Target, the toxin HicA: MDKKEIINKLTNNNKNIKYSYFCNIIESFGFVCKRQRGSHRIYSRIGISELINIQNVNGEVKPYQVKQFLYLVNKYNLEE

Starting binder, a nanobody: DVQLVESGGGLVQPGGSLRLSCAASGDISNVITTGWYRQAPGKQRELVATIFKDGFIVYADSVKGRFTISRDNAKNTVYLQMNSLRPEDTAVYYCNALIILNDGSIRDYWGQGTLVTVSS

Residues are numbered sequentially along each chain, without an antibody numbering scheme. All structures and effects described here are computed predictions, untested by experiment.

The site has two parts. The target's strand residues H40, I42 and N53, with loop residue L51, meet the binder's CDR2. The target's helical residues Y64, K67, Q68, Y71 and K75 mostly meet CDR1 and CDR3. Each design edits the parent sequence, meaning the best so far, and only improvements are carried forward.

Q: Is L98R predicted to hurt or help binding?

A: It is predicted to hurt. In CDR3, L98 rests against target Y71, and with arginine no reliable pose emerges. A long, charged side chain probably suits this aromatic surface less well.

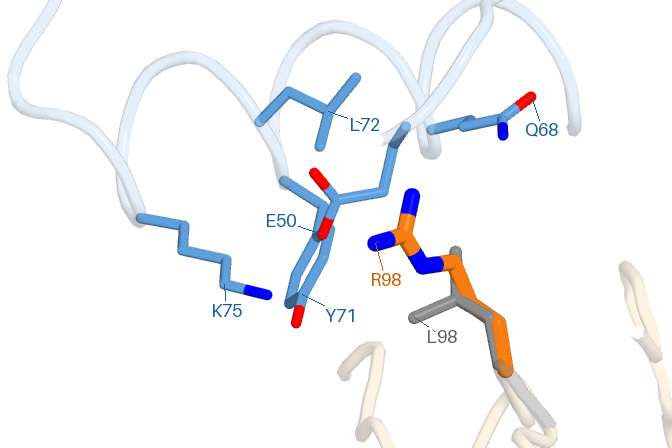
L98R overlaid on the parent pose near target Q68, Y71 and K75, with the old side chain gray, the new orange and the target blue. Here and below, any dashes link polar atoms that lie close in one sampled model; the description keeps to bonds found in a majority of the models.

Q: Is F52L/G104T likely to improve, impair or maintain binding?

A: It likely impairs binding greatly. In CDR2, F52 lies against target L51 and N53, while the backbone of CDR3's G104 hydrogen-bonds to target K67. The variant cannot be placed with confidence, and neither edit can be blamed alone.

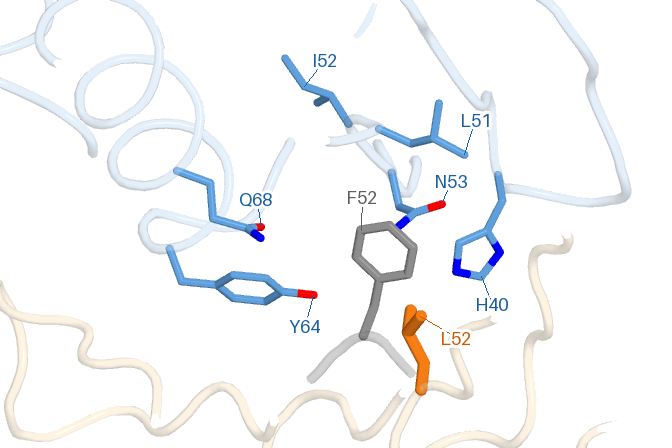
F52L near target L51, I52 and N53.

Q: Does D108E hurt predicted binding?

A: No, it helps, and is kept. Both acids at this CDR3 position form a salt bridge with target K75 and a hydrogen bond with target Y71, close to the target's like-charged E50. The unchanged contacts leave the gain unexplained, though glutamate's longer reach may ease their geometry.

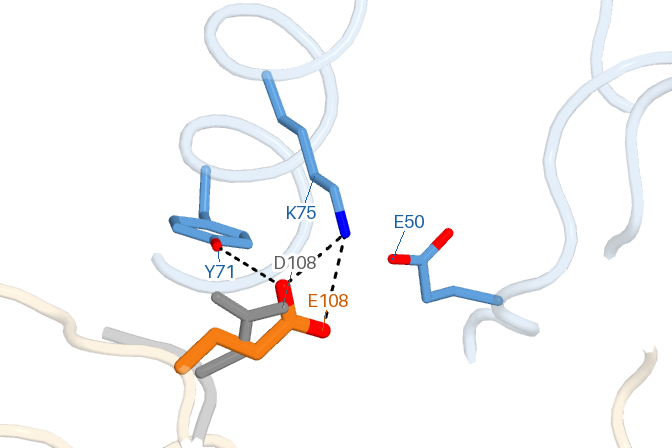
D108E with target E50, Y71 and K75.

Q: Is N102P/G104D likely to make the binder stickier?

A: Yes, likely stickier, and both edits stay. G104 only grazes target K67 in the current parent, whereas aspartate forms a salt bridge with it. Binder position 102 makes no lasting contact either way, though proline may stiffen CDR3. The two contributions cannot be separated.

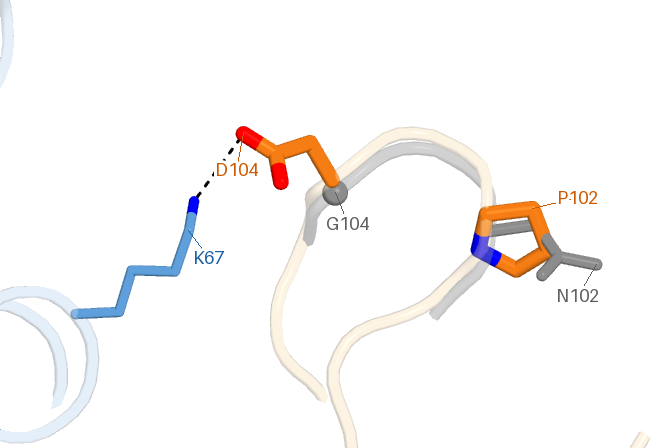
N102P/G104D with target K67.

Q: Is F52W predicted to improve on the parent sequence?

A: No, it is roughly equal and is not adopted. Tryptophan retains the packing against target I52 and N53, adds target L51 and hydrogen-bonds to target Q68. Binder E108 also gains packing against target Y71, but binder D54 loses its hydrogen bond to target N53, perhaps offsetting these gains.

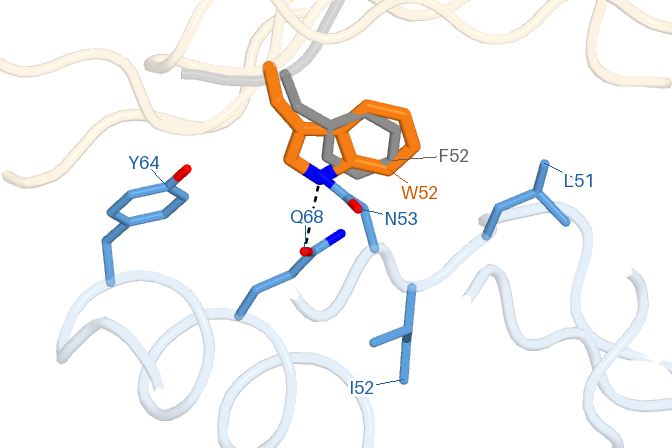
F52W among target L51, I52, N53 and Q68.

Q: Should E108Q be expected to hurt or help binding?

A: It is expected to hurt badly. Glutamine is similar in size but neutral, and loses both the salt bridge to target K75 and the hydrogen bond to target Y71. These apparently outweigh any repulsion from target E50.

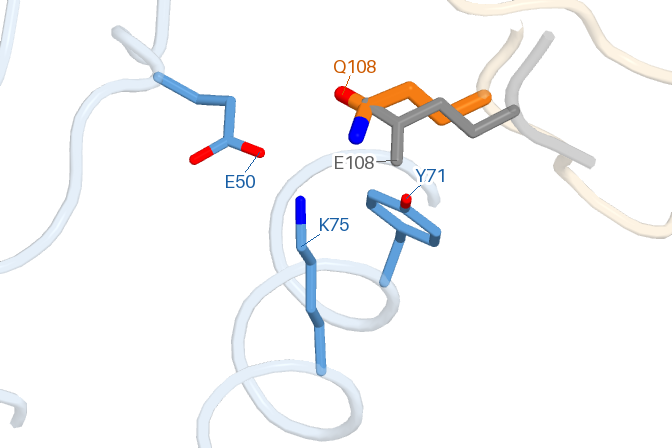
E108Q beside target E50, Y71 and K75.

Q: Would L98A likely improve, impair or maintain binding?

A: It likely impairs binding. Alanine no longer reaches target Y71, and binder F52 loses contact with target I52. Binder E108 gains packing against that tyrosine, but this seems no substitute for leucine's nonpolar bulk.

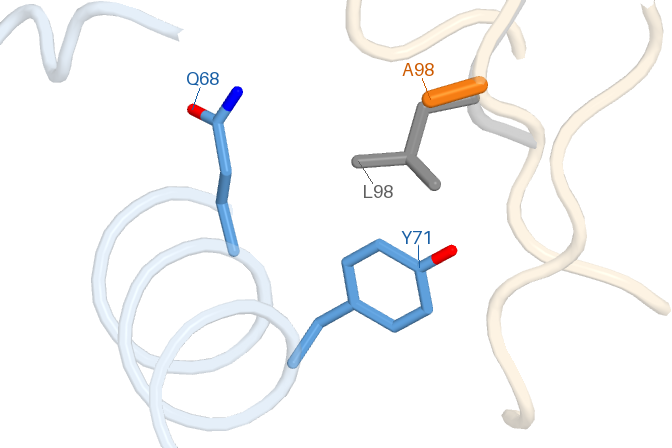
L98A with target Q68 and Y71.

Q: Does F52R hurt modelled binding?

A: Yes, severely. The parent's ring sits against target I52 and N53, while the arginine variant has no dependable pose. Burying a charge in place of that ring is plausibly costly.

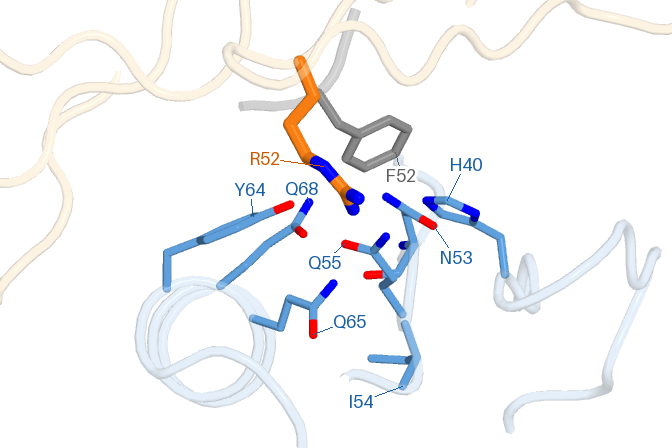
F52R overlaid on the parent pose near target N53, Y64 and Q68.

Q: Is T33N likely to make the binder stickier?

A: No, likely far less sticky. In CDR1, T33 merely brushes target Q68, and asparagine makes no steady contact. Yet binder F52 and K53 lose their packing against target I52 and Y64, respectively, and binder E108 loses its hydrogen bond to target Y71. Threonine may help hold the surrounding binding surface in shape.

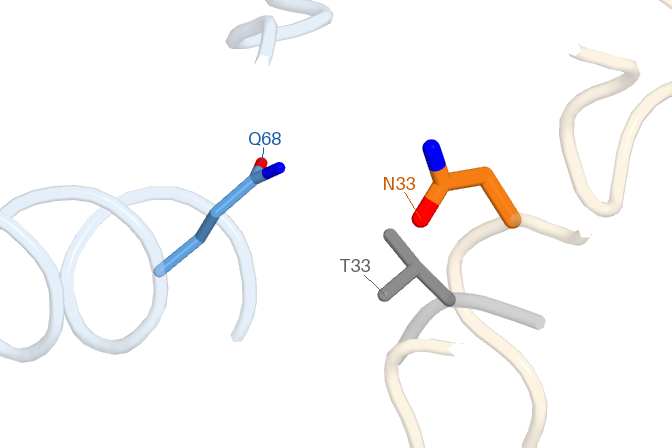
T33N beside target Q68.

Q: Is the D54R variant predicted to be an improvement?

A: No, a large step backward. In CDR2, D54 hydrogen-bonds to target H40 and N53. Arginine yields no trustworthy pose, possibly because a long, positive hydrogen-bond donor cannot stand in for a short, negative acceptor.

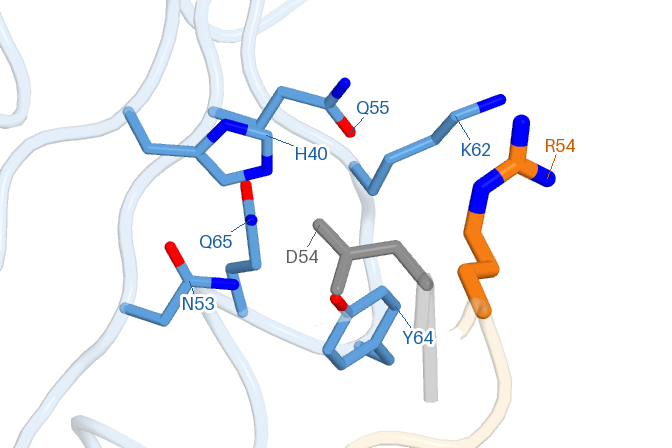
D54R overlaid on the parent pose near target H40, N53 and K62.

Q: Is F52K/D104G predicted to hurt or help binding?

A: It is predicted to hurt greatly. The edits remove both the ring lying against target I52 and N53 and the acid paired with target K67. Either loss could matter, and the modelled complex is too uncertain to show new contacts.

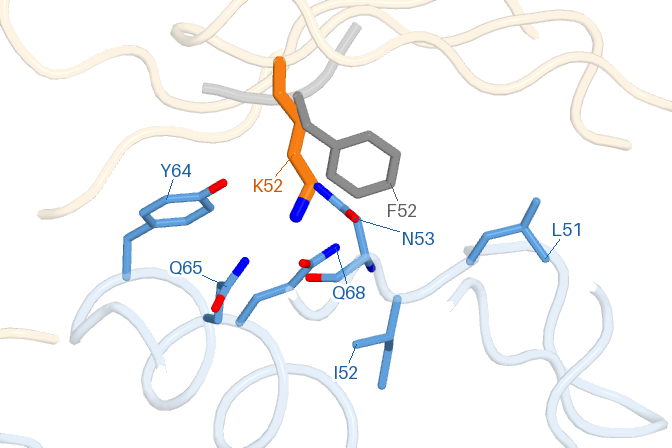
F52K overlaid on the parent pose near target L51, I52 and N53.

Q: Is I106V expected to improve, impair or maintain binding?

A: It likely improves binding, and is kept. Valine, one carbon smaller, preserves this CDR3 position's packing against target K67 and Y71. Binder L98 now also reaches target Q68, and binder D104 adds a backbone hydrogen bond to target K67, suggesting that the loop settles closer.

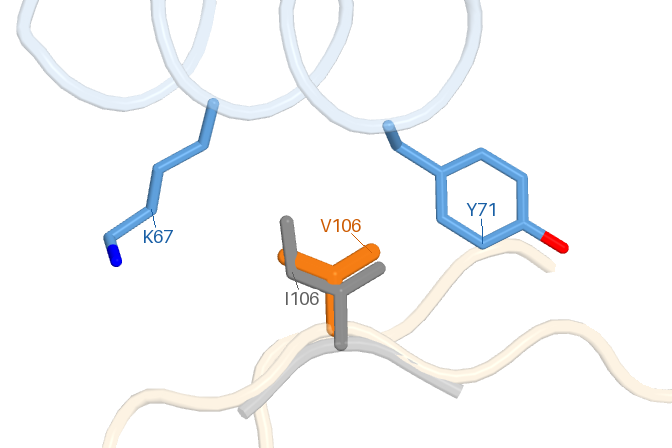
I106V with target K67 and Y71.

Q: Does D54Y/V58F hurt predicted binding?

A: Yes, by a wide margin. Tyrosine lies against target Y64 but gives up aspartate's hydrogen bonds to target H40, N53 and Y64. Binder F58 retains target I42 and L51 and adds target R35. Packing shifts elsewhere too, with binder Y37 losing target S49 and binder F56 losing target N53. Lost hydrogen bonds or crowding from either ring could be responsible.

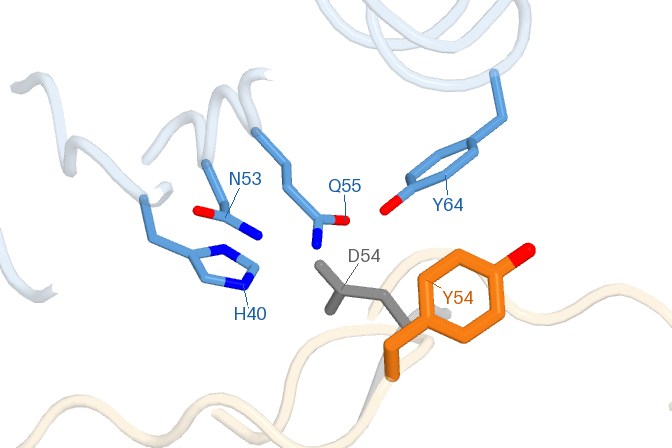
D54Y among target H40, N53 and Y64.

Q: Is F52W/V58A likely to make the binder stickier?

A: Yes, likely stickier, and both edits stay. Tryptophan keeps target L51, I52 and N53, hydrogen-bonds to target Q68 and reaches target I42, which binder position 58 gives up on shrinking. Binder D54 trades its hydrogen bond to target N53 for more contact with target Y64. Since F52W alone made little difference in an earlier parent, alanine may make room for the larger ring.

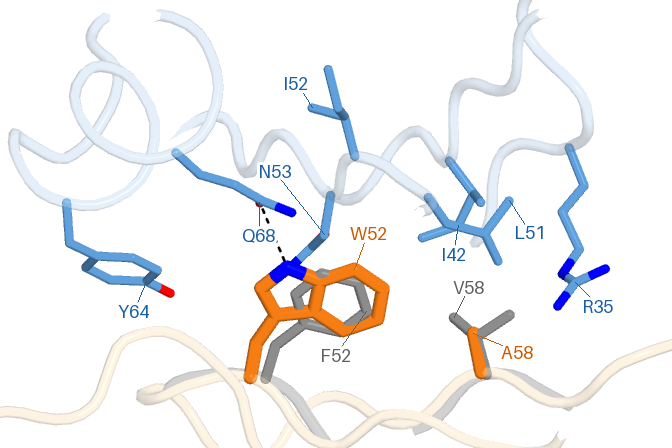
F52W/V58A with target I42, L51, I52, N53 and Q68.

Q: Is F56Q/Y59E predicted to improve on the parent sequence?

A: No, it is roughly equal, so the parent stands. In CDR2, glutamine keeps phenylalanine's contacts with target H40 and N53 but loses target I42. Binder Y59 has no steady contact, and glutamate only skims target R35. Binder D54 regains its hydrogen bond to target N53 while some packing is lost elsewhere, perhaps an even trade.

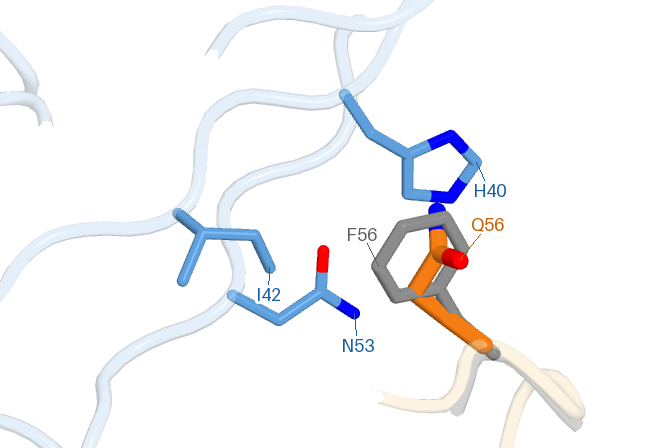
F56Q beside target H40, I42 and N53.

Q: Should D54Y/I100L be expected to hurt or help binding?

A: It is expected to hurt severely. In the parent, D54 hydrogen-bonds to target H40 and Y64, and CDR3's I100 rests on target K67. No convincing pose emerges for the variant. Losing aspartate fits the earlier setbacks, but I100L may contribute.

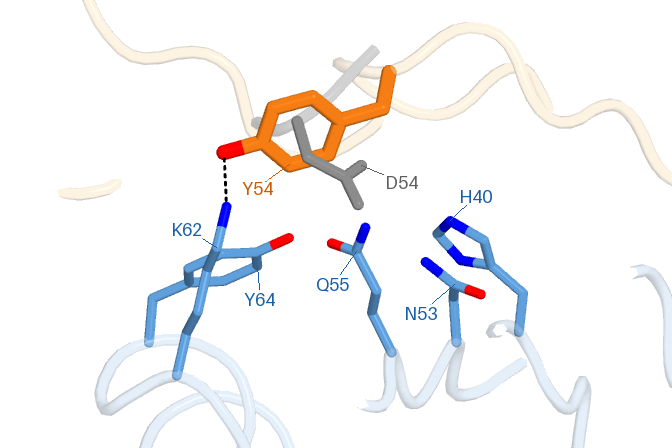
D54Y near target H40, K62 and Y64.

Q: Would Y59N likely improve, impair or maintain binding?

A: It likely maintains binding, and is not adopted. Neither residue steadily touches the target, which may explain the tolerance, although binder D54 loses some contact with target Y64.

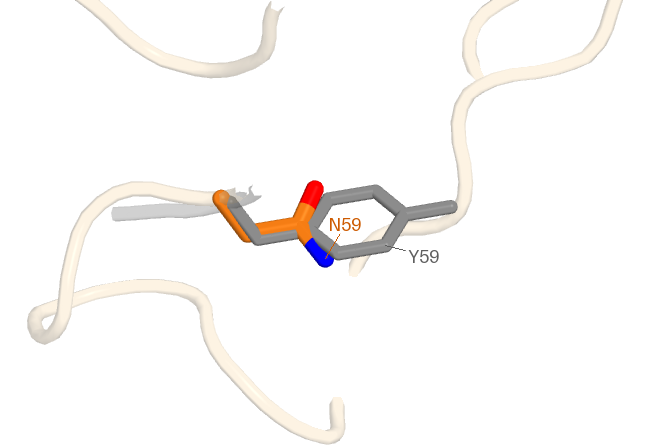
Y59N, with no target residue near enough to draw.

The best design carries F52W/V58A/N102P/G104D/I106V/D108E and is predicted to bind far better than the start, with a confidently modelled interface.

Its sequence: DVQLVESGGGLVQPGGSLRLSCAASGDISNVITTGWYRQAPGKQRELVATIWKDGFIAYADSVKGRFTISRDNAKNTVYLQMNSLRPEDTAVYYCNALIILPDDSVREYWGQGTLVTVSS

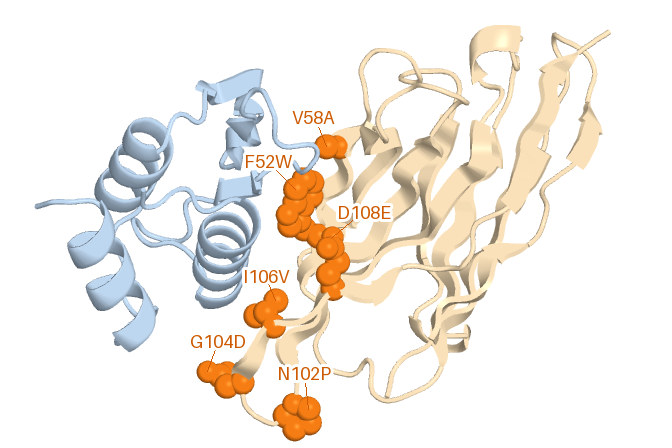
The final complex, with the target pale blue, the binder pale orange and side chains changed from the start as orange spheres.

Against HicA's helical face, the predictions favor acids at binder positions 104 and 108, paired with target K67 and K75, with glutamate preferred at 108. They also favor moderately sized nonpolar side chains, binder L98 and V106, against target Y71. On the strand side they favor an aromatic at binder position 52, best as tryptophan alongside a small A58, and a short hydrogen-bonding D54 near target H40 and Y64. Binder T33 is worth keeping despite its scant contact, while positions 56 and 59 appear more tolerant. In the binder, the predictions argue against neutralizing 108, placing alanine or arginine at 98, putting a positive charge at 52, or replacing D54 with a bulky residue.